Mutating an antibody Fv against a THUMP domain

The target is the THUMP domain of tRNA sulfurtransferase from Shewanella putrefaciens.

Target sequence: QAFGERLACIPGIAHVVQVDEYSFESVDDIYQQALPVYRDQIAGKTFCVRVKRTGDHDFNSIDVERYVGGGLNQFTDAIGVRLKNPDVTVNLEIDRDKLYMVTKR

Starting Fv, numbered sequentially along each chain: VH: QITLKESGPTLVKPTQTLTLTCTFSGFSLSSLGLGVSWIRQPPGKALEWLASILWNDEKYNNPSLKSRLTVTKDTSKNQVVLTMTNMDPVDTATYYCARAIEFGNRIFLFDIWGQGTLVTVSS VL: DIQMTQSPSSLSTSVGDRVTITCRASQDIEDYLAWYQQKPGKAPKLLIYAADDLHSGVASRFSGSGSGTDFTFTISSLQPEDVATYFCQQGYSFPLTFGQGTKLEIK

Here is the predicted structure of the unmutated complex.
């Protein structure tokens, strides 16, 4: 891709966020790409993984949530997973073979 | 596609040992956050969780059944086996295996279930 | 052990009606509650997890709410295919436990 990243405006927010695009072939790839993006944000905090998924996949949204959530819980300094009112929400938007994450605010 | 299927005897005599096999496809039990659980349902009654075995080899048995339950896995065959000793007519139920999901360290649910197998215990 | 008590035990209502089923836990289970639909002769199907999260592929007329000990399951507009028994299940601590079920019928 010519730029490898893109910027977006979120309605109701007075600033622009950076949204990066990633390719993946597996749920583990999604986890490996989420890890560096979220590791520091979730350190010492609770988190949950939220998935918005479109397209036909060999996995469901729970697979992404449990795998990525479990990996982040096990291999970072996060306190743990909390599905409601976490300190940090890890938002994963999946459209077919592309993953989108906000990387800068 | 994720599937699970229960197999084993449908008729057992009191005091005998029941062995049920759950054969699944479309996921690996070595994958983080996954498990397989056994749940039963007596005719017309509530569901009762029996046992779970997780990707990290943790095992949980319903304490109301004490040492009657053994759960094991063979990840290479995509199978989980439940053994239940000293069967009694009150154990007559439909037995399900289900894919268990663990979020973090205490959030458990069953997102995909087998069709179930009715096991009748009678003399 | 955490007891899960559902109300009502059975319910008969009309297509298009709003259906509400409640589930009470004997102790605080935070939001670790799931709702299942079970049609006669079939295995349960997961509808809602974490009290209010809709499982993939489940119709938007189904919803859940609550936290702590008191939980509610709602069908906003009952459809003929919703005839089933509905169960809540706590995922907070072992042994994992289910409500006794609510049988829903169309009159």
């Amino acid at each position: 891709q010519a730029f490898g990243e893109r910027l977006a405006c979120i309605p109701g927010i007075a600033h622009v966020v950076q949204v990066d695009e990633y390719s993946f072939e597996s749920v583990d790839d999604i986890y490996q790409q989420a890890l560096p993006v979220y590791r520091d944000q979730i350190a010492g905090k609770t988190f949950c993984v939220r998935v918005k998924r479109t397209g036909d996949h060999d996995f469901n949204s729970i697979d992404v949530e449990r795998y990525v959530g479990g990996g982040l819980n096990q291999f970072t300094d996060a306190i743990g997973v909390r599905l409601k009112n976490p300190d940090v929400t890890v938002n994963l938007e999946i459209d077919r073979d592309k993953l989108y994450m906000v990387t800068k605010r | 596609q994720i599937t699970l299927k229960e197999s084993g005897p449908t008729l057992v005599k009191p005091t005998q040992t029941l062995t049920l096999t759950c054969t699944f496809s479309g996921f690996s039990l070595s994958s983080l956050g996954l498990g397989v659980s056994w749940i039963r349902q007596p005719p017309g009654k509530a569901l009762e969780w029996l046992a779970s075995i997780l990707w990290n080899d943790e095992k949980y048995n319903n304490p109301s059944l004490k040492s009657r339950l053994t759960v094991t896995k063979d990840t290479s065959k995509n199978q989980v086996v439940l053994t239940m000793t000293n069967m009694d007519p009150v154990d007559t139920a439909t037995y399900y295996c289900a894919r268990a999901i663990e979020f973090g360290n205490r959030i458990f649910l069953f997102d995909i279930w087998g069709q179930g197998t009715l096991v009748t215990v009678s003399s | 052990d955490i007891q899960m008590t559902q109300s009502p035990s059975s319910l008969s209502t009309s297509v298009g009606d709003r259906v509400t089923i409640t589930c009470r836990a004997s102790q605080d289970i935070e939001d670790y509650l799931a709702w299942y639909q079970q049609k006669p002769g079939k295995a349960p199907k997961l509808l809602i997890y974490a009290a209010d999260d809709l499982h993939s592929g489940v119709a938007s007329r189904f919803s859940g709410s609550g936290s702590g000990t008191d939980f509610t399951f709602t069908i906003s507009s009952l459809q003929p295919e919703d005839v089933a028994t509905y169960f809540c299940q706590q995922g907070y601590s072992f042994p994992l436990t289910f409500g006794q079920g609510t049988k829903l019928e169309i009159k």

All structures and outcomes here come from comparing computer predictions, not from measurements.

The first design changes L to F at heavy-chain positions 32 and 109, and the modelled interface improves. Heavy-chain L32 lay against target Y67 and G70. The phenylalanine keeps these contacts and a backbone hydrogen bond to target R66, while also reaching target Y31, G71 and F75. A flat ring plausibly suits this patch, where glycines expose a helix surface among aromatic side chains. Heavy-chain F109 makes no lasting contact, though its contribution cannot be separated. This design becomes the parent.

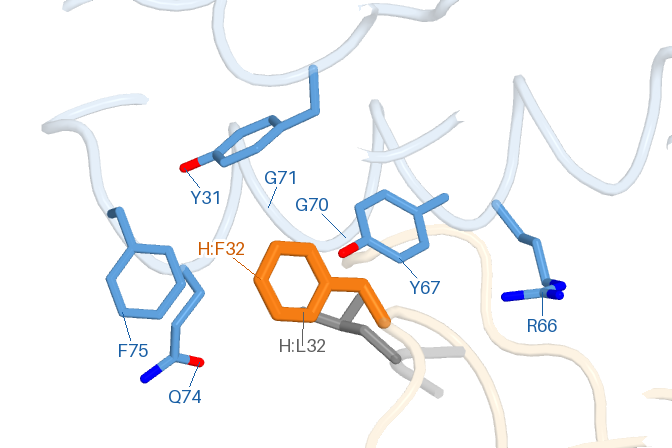
Heavy-chain L to F at position 32, with the old side chain gray, the new one orange, and target residues including Y31, Y67 and F75 blue. Throughout, dashed lines are the polar contacts of just the one model drawn; the text follows the consensus of the predictions, so the two can differ.

Combining F to Q at heavy-chain position 32 with H to L at light-chain position 55 is predicted to be very damaging. The Fv cannot be placed reliably on the target. Light-chain H55 only grazed target I62, so losing the heavy-chain ring is the likelier cause.

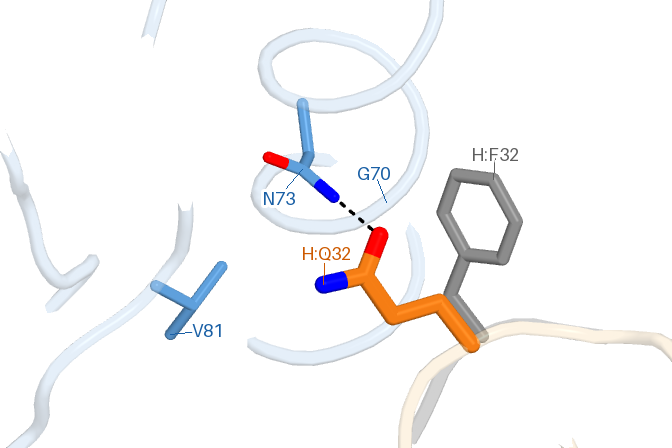
Heavy-chain F to Q at position 32 near target G70, N73 and V81, with the old binder overlaid on the new pose.

The next design has heavy-chain R to Q at position 106 and F to Y at 108, plus light-chain D to E at 31. Predicted binding is much weaker. Neither heavy-chain site touches the target steadily, and light-chain E31 stays against target K84. However, the Fv shifts, and heavy-chain F32 loses target Y31, Y67 and G71. The local contacts do not explain the shift.

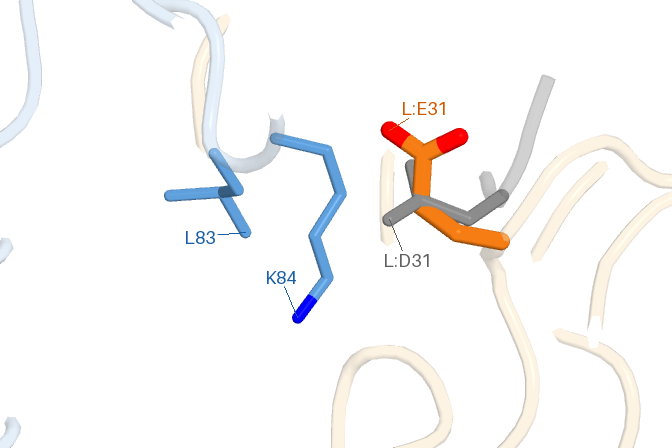
Light-chain D to E at position 31, with target L83 and K84.

Heavy-chain E to F at position 102 with N to D at 105 is disfavored by the calculation. Both sites remain peripheral, the first brushing target R66 and the second target N73, I79 and V81. Neither the ring nor the new charge finds a firm partner, but the source of the penalty is unclear.

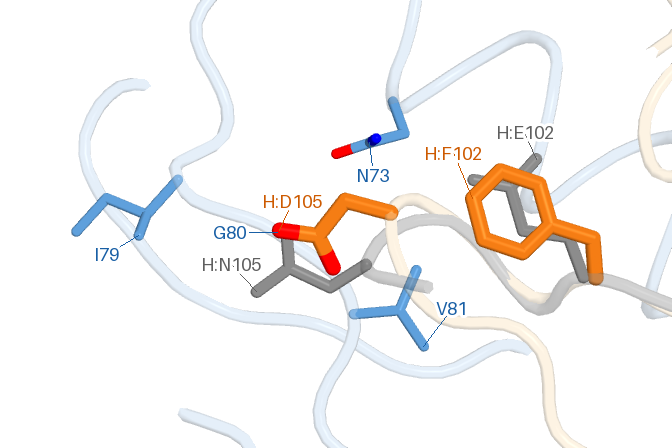
Heavy-chain N to D at position 105 and E to F at 102, with target N73, I79 and V81.

With heavy-chain E to L at position 102 and R to Q at 106, plus light-chain D to E at 31, predicted binding is stronger. Heavy-chain L102 still skims target R66, heavy-chain Q106 now grazes target V81, and light-chain E31 keeps the contact with target K84. These small differences do not explain the gain. Two of the mutations were in a disfavored design, so context evidently matters. All three pass into the new parent.

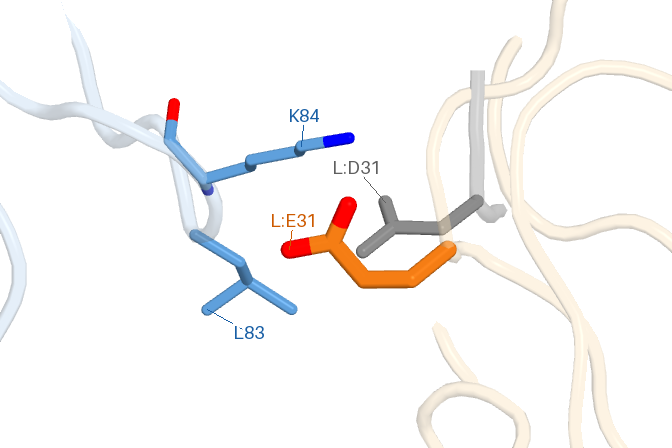
Light-chain D to E at position 31, beside target L83 and K84.

Heavy-chain S to D at position 31 and F to Y at 108, with light-chain G to S at 91, are predicted to be slightly advantageous. Heavy-chain position 31 trades a hydrogen bond to target R66 for contact with target Y67. Heavy-chain Y108 keeps a ring on target L83, and light-chain S91 has no steady contact. Light-chain D53 gains a salt bridge to target K84, which may help. This design is now the parent.

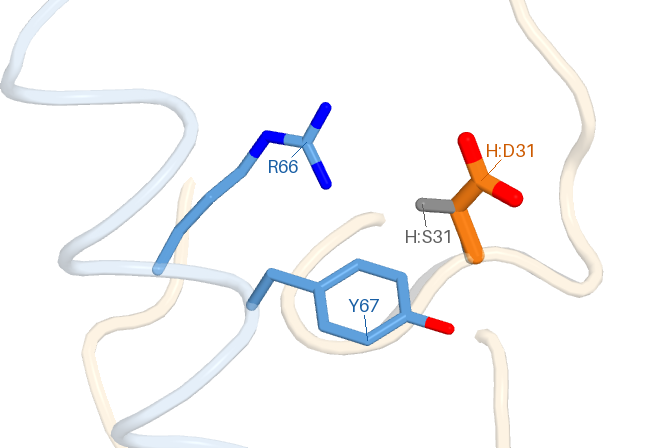
Heavy-chain S to D at position 31, with target R66 and Y67.

Heavy-chain F to Q at position 32 and F to T at 103, with light-chain D to K at 53, are strongly disfavored. No dependable binding geometry emerges. In the parent, heavy-chain F103 covers target I62, E65, R66 and L83, so this design removes two well-packed rings. It also puts a positive charge where an acid paired with target K84. Any of these could contribute.

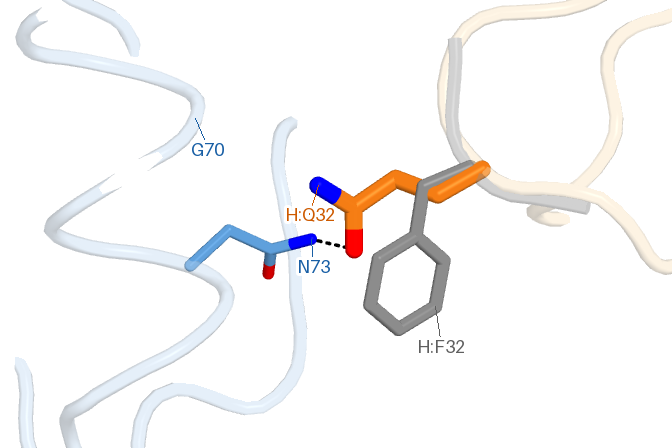
Heavy-chain F to Q at position 32 near target G70 and N73, with the old binder overlaid on the new pose.

Reverting heavy-chain F to L at position 32 and L to E at 102, along with light-chain E to D at 31, makes the modelled interface deteriorate sharply. Heavy-chain L32 falls short of target Y31 and F75. Light-chain D31 gains a hydrogen bond to the target K84 backbone, and heavy-chain D31 a salt bridge to target R66, but these apparently cannot make up for the aromatic packing.

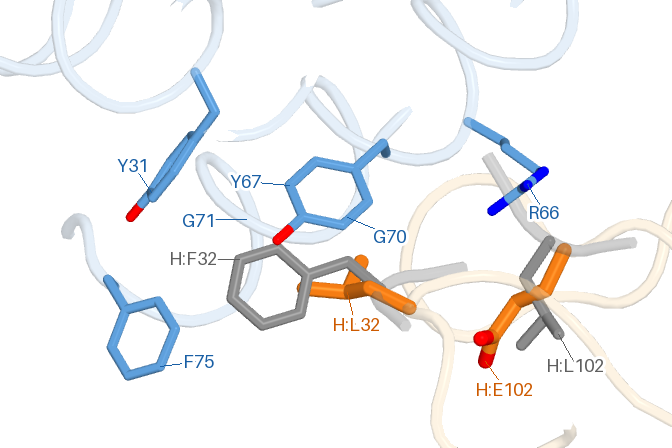
Heavy-chain F to L at position 32 and L to E at 102, with target Y31, R66, Y67 and F75.

Three adjacent heavy-chain mutations, D to Y at position 31, F to L at 32 and G to Q at 33, give much weaker predicted binding. The new tyrosine leaves target Y67 and only brushes target R66. The leucine packs against just target Y67. The glutamine reaches target R66 and G70, yet the loop as a whole covers less of the aromatic patch, which probably outweighs that.

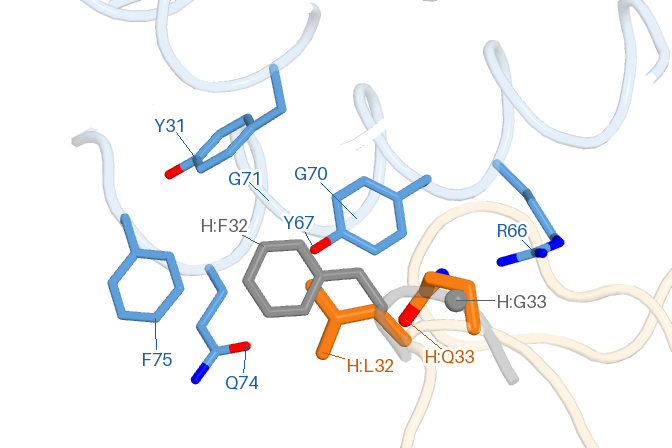
Heavy-chain F to L at position 32 and G to Q at 33, with target R66, Y67, G70 and F75.

Heavy-chain F to L at position 32 and L to A at 102, with light-chain E to D at 31, are predicted to be damaging. Heavy-chain position 32 loses target G70, G71 and F75. Light-chain D31 forms a salt bridge to target K84, while light-chain D52 and D53 lose theirs. The penalty is smaller than in the otherwise identical design with heavy-chain E102, suggesting that alanine suits that site better than glutamate in this setting.

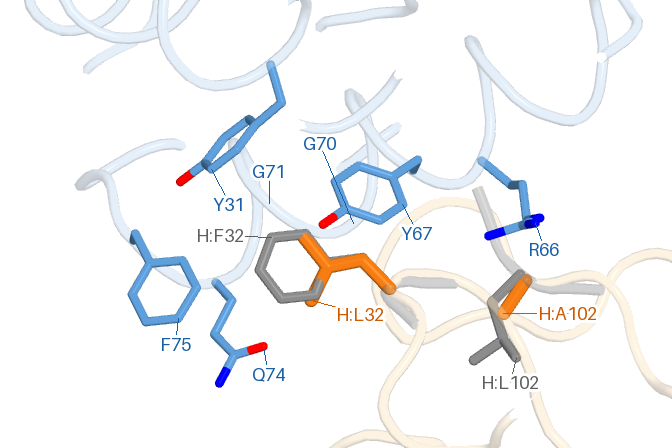
Heavy-chain F to L at position 32 and L to A at 102, with target Y31, R66, Y67 and F75.

Light-chain H to D at position 55 and S to R at 93 are predicted to be tolerated, with essentially no change. The aspartate grazes target I62 as the histidine did, and position 93 still has no stable contact. Such marginal sites can presumably leave a charge in water. The parent is retained.

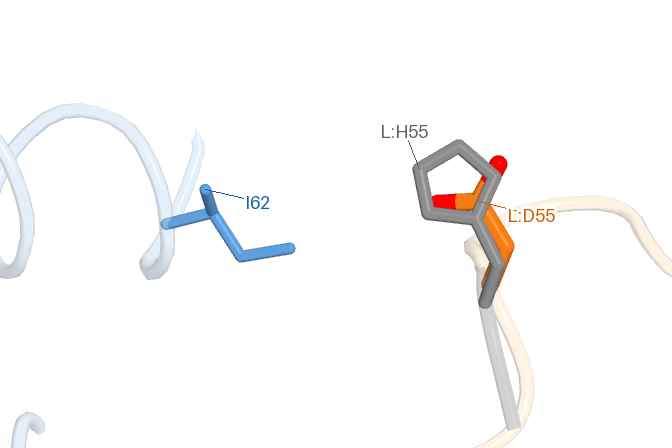
Light-chain H to D at position 55, with target I62.

Pairing L to F at heavy-chain position 102 with D to Y at light-chain position 53 is heavily disfavored by the calculation. The phenylalanine, like the leucine, only skims target R66. The tyrosine hydrogen bonds to target R50 and rests on target K84, but cannot keep the salt bridge to that lysine. Lost charge pairing may be responsible, although both designs with heavy-chain F102 fare worse than their parents.

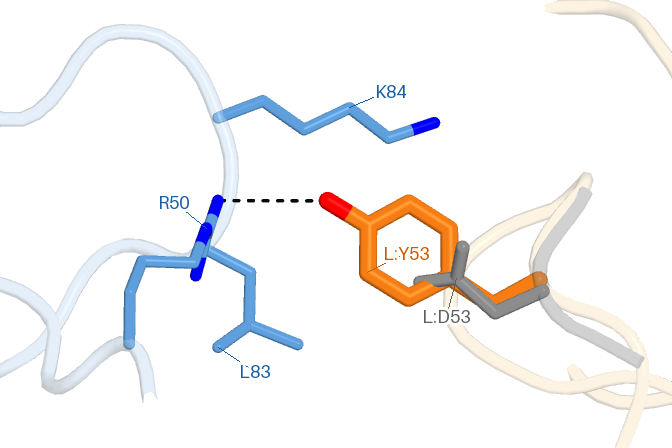
Light-chain D to Y at position 53, with target R50, L83 and K84.

With heavy-chain D to G at position 31, plus light-chain Y to N at 32 and H to D at 55, predicted binding is slightly weaker. Lacking a side chain, the glycine hardly reaches target Y67. The asparagine gives up faint contacts with target V81 and R82, while light-chain D55 still brushes target I62. Modest packing losses fit the modest penalty.

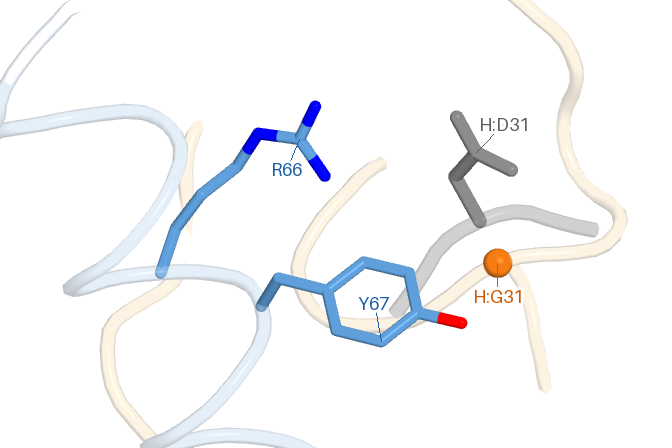
Heavy-chain D to G at position 31, with target R66 and Y67.

Heavy-chain F to Q at position 32, N to H at 105 and Y to F at 108 are together predicted to be severely damaging. As in both other designs with heavy-chain Q32, the complex has no trustworthy arrangement. Their accompanying mutations differ, which suggests that a flexible polar amide is a poor substitute for the ring among target Y31, Y67 and F75.

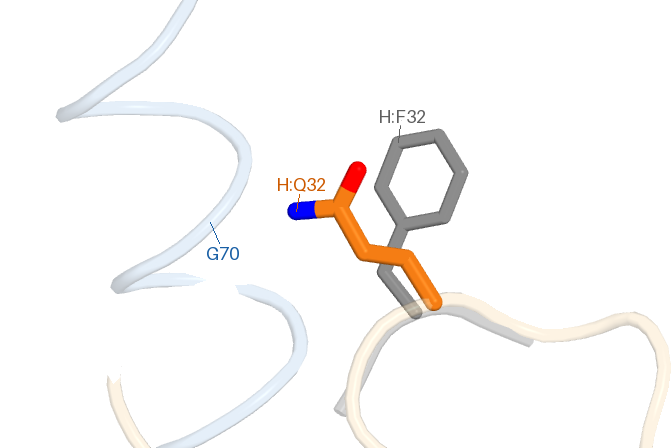
Heavy-chain F to Q at position 32 near target G70, with the old binder overlaid on the new pose.

After heavy-chain D to W at position 31 and G to N at 104, with light-chain E to Q at 31, the modelled interface deteriorates greatly. The asparagine turns glancing contacts into hydrogen bonds with target N73 and the V81 backbone, and the glutamine stays on target K84. But the tryptophan leaves target Y67, the Fv moves, and heavy-chain F32 loses target Y31, Y67 and G71. The new bonds seem a poor exchange for that packing.

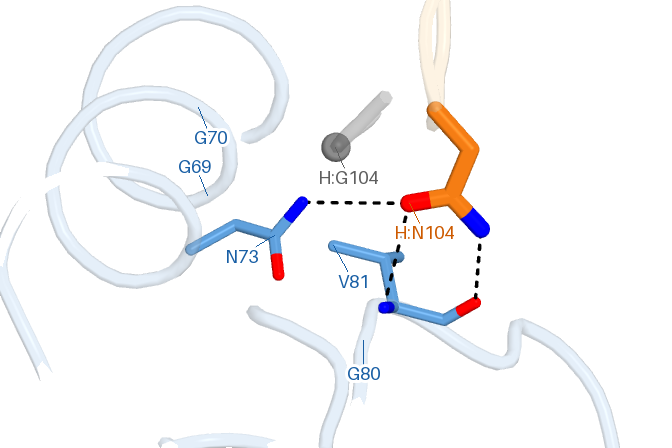
Heavy-chain G to N at position 104, with target G69, G70, N73 and V81.

Heavy-chain D to K at position 31 and G to L at 104, with light-chain E to D at 31, make predicted binding far weaker. The Fv has no reliable placement, so only the parent offers clues. There, heavy-chain G104 sits close to target G69, G70, N73 and V81, where leucine may not fit. The lysine might also be repelled by target R66.

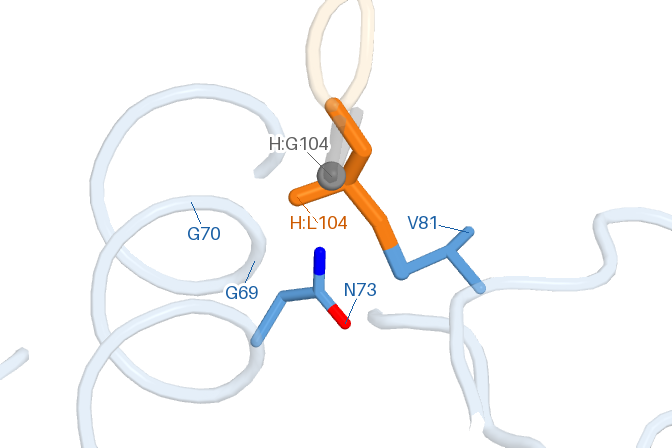
Heavy-chain G to L at position 104, with target G69, G70, N73 and V81.

Changing F to R at heavy-chain position 32 and S to G at light-chain position 91 is strongly disfavored. Arginine keeps the backbone hydrogen bond and lies along target Y67, G70 and G71, but misses target Y31 and F75, and the Fv shifts. The light-chain site has no steady contact either way, so replacing the ring with a charged chain is the more probable cause.

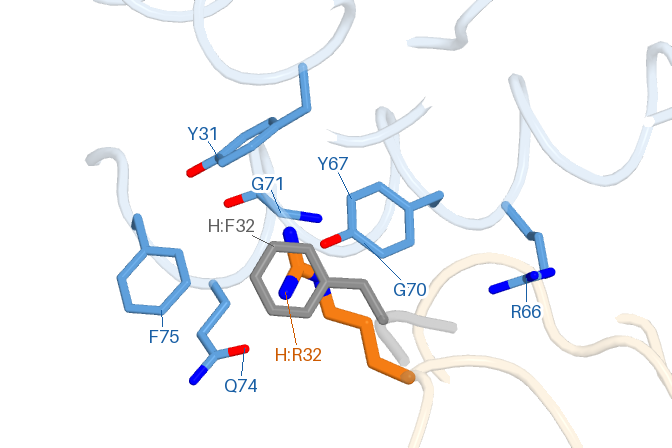
Heavy-chain F to R at position 32, with target Y31, Y67, G70, G71 and F75.

Heavy-chain F to W at position 32 and Q to Y at 106, with light-chain E to W at 30, are predicted to be highly damaging. Heavy-chain W32 keeps most of the phenylalanine's contacts but loses target G70, as does heavy-chain W55, and heavy-chain D31 leaves target Y67. The other two new rings find no steady partner. The bulkier heavy-chain W32 may disturb a close fit, though it is not tested alone.

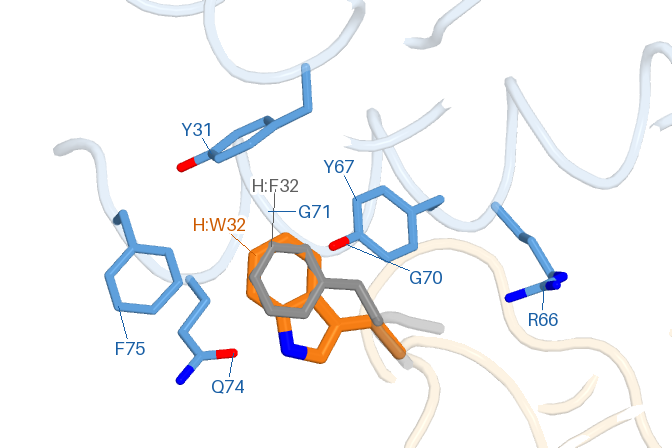
Heavy-chain F to W at position 32, with target Y31, Y67, G70 and F75.

The best design overall is the sixth, with predicted binding far stronger than at the start and a confidently modelled interface. It carries heavy-chain D31, F32, L102, Q106, Y108 and F109, and light-chain E31 and S91.

Final sequence: VH: QITLKESGPTLVKPTQTLTLTCTFSGFSLSDFGLGVSWIRQPPGKALEWLASILWNDEKYNNPSLKSRLTVTKDTSKNQVVLTMTNMDPVDTATYYCARAILFGNQIYFFDIWGQGTLVTVSS VL: DIQMTQSPSSLSTSVGDRVTITCRASQDIEEYLAWYQQKPGKAPKLLIYAADDLHSGVASRFSGSGSGTDFTFTISSLQPEDVATYFCQQSYSFPLTFGQGTKLEIK

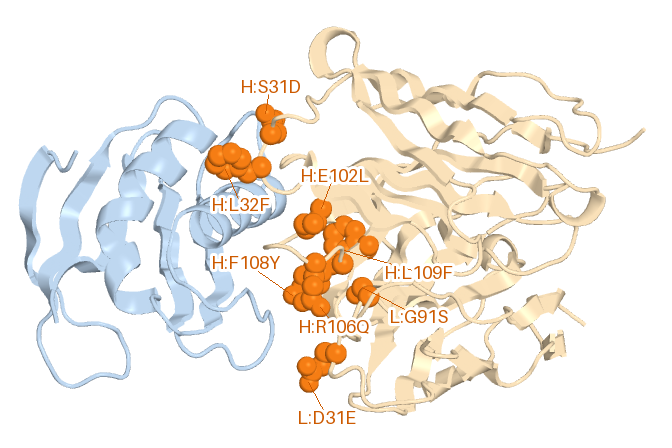
The final complex, with the target pale blue, the binder pale orange and side chains that differ from the start as orange spheres.

Against this target, the predictions chiefly favor phenylalanine at heavy-chain position 32, lying over target G70 and G71 and reaching target Y31, Y67 and F75. Every design replacing it with leucine, glutamine, arginine or tryptophan is disfavored, although each carries other mutations too. Beside it, heavy-chain D31 meets target Y67, and heavy-chain W55 covers target G70 and Q74. More aromatic side chains, heavy-chain F103 and Y108 and light-chain Y49, cover the surface around target I62 and L83.

The favored model also surrounds target K84 with acids at light-chain positions 31, 52 and 53, has leucine at heavy-chain position 102, and keeps glycine at heavy-chain position 104. Light-chain positions 55 and 93 appear permissive. The predictions argue against bulky residues at heavy-chain positions 31 and 104, against removing the acid at light-chain position 53, and against gaining polar contacts at the expense of the packing around heavy-chain F32.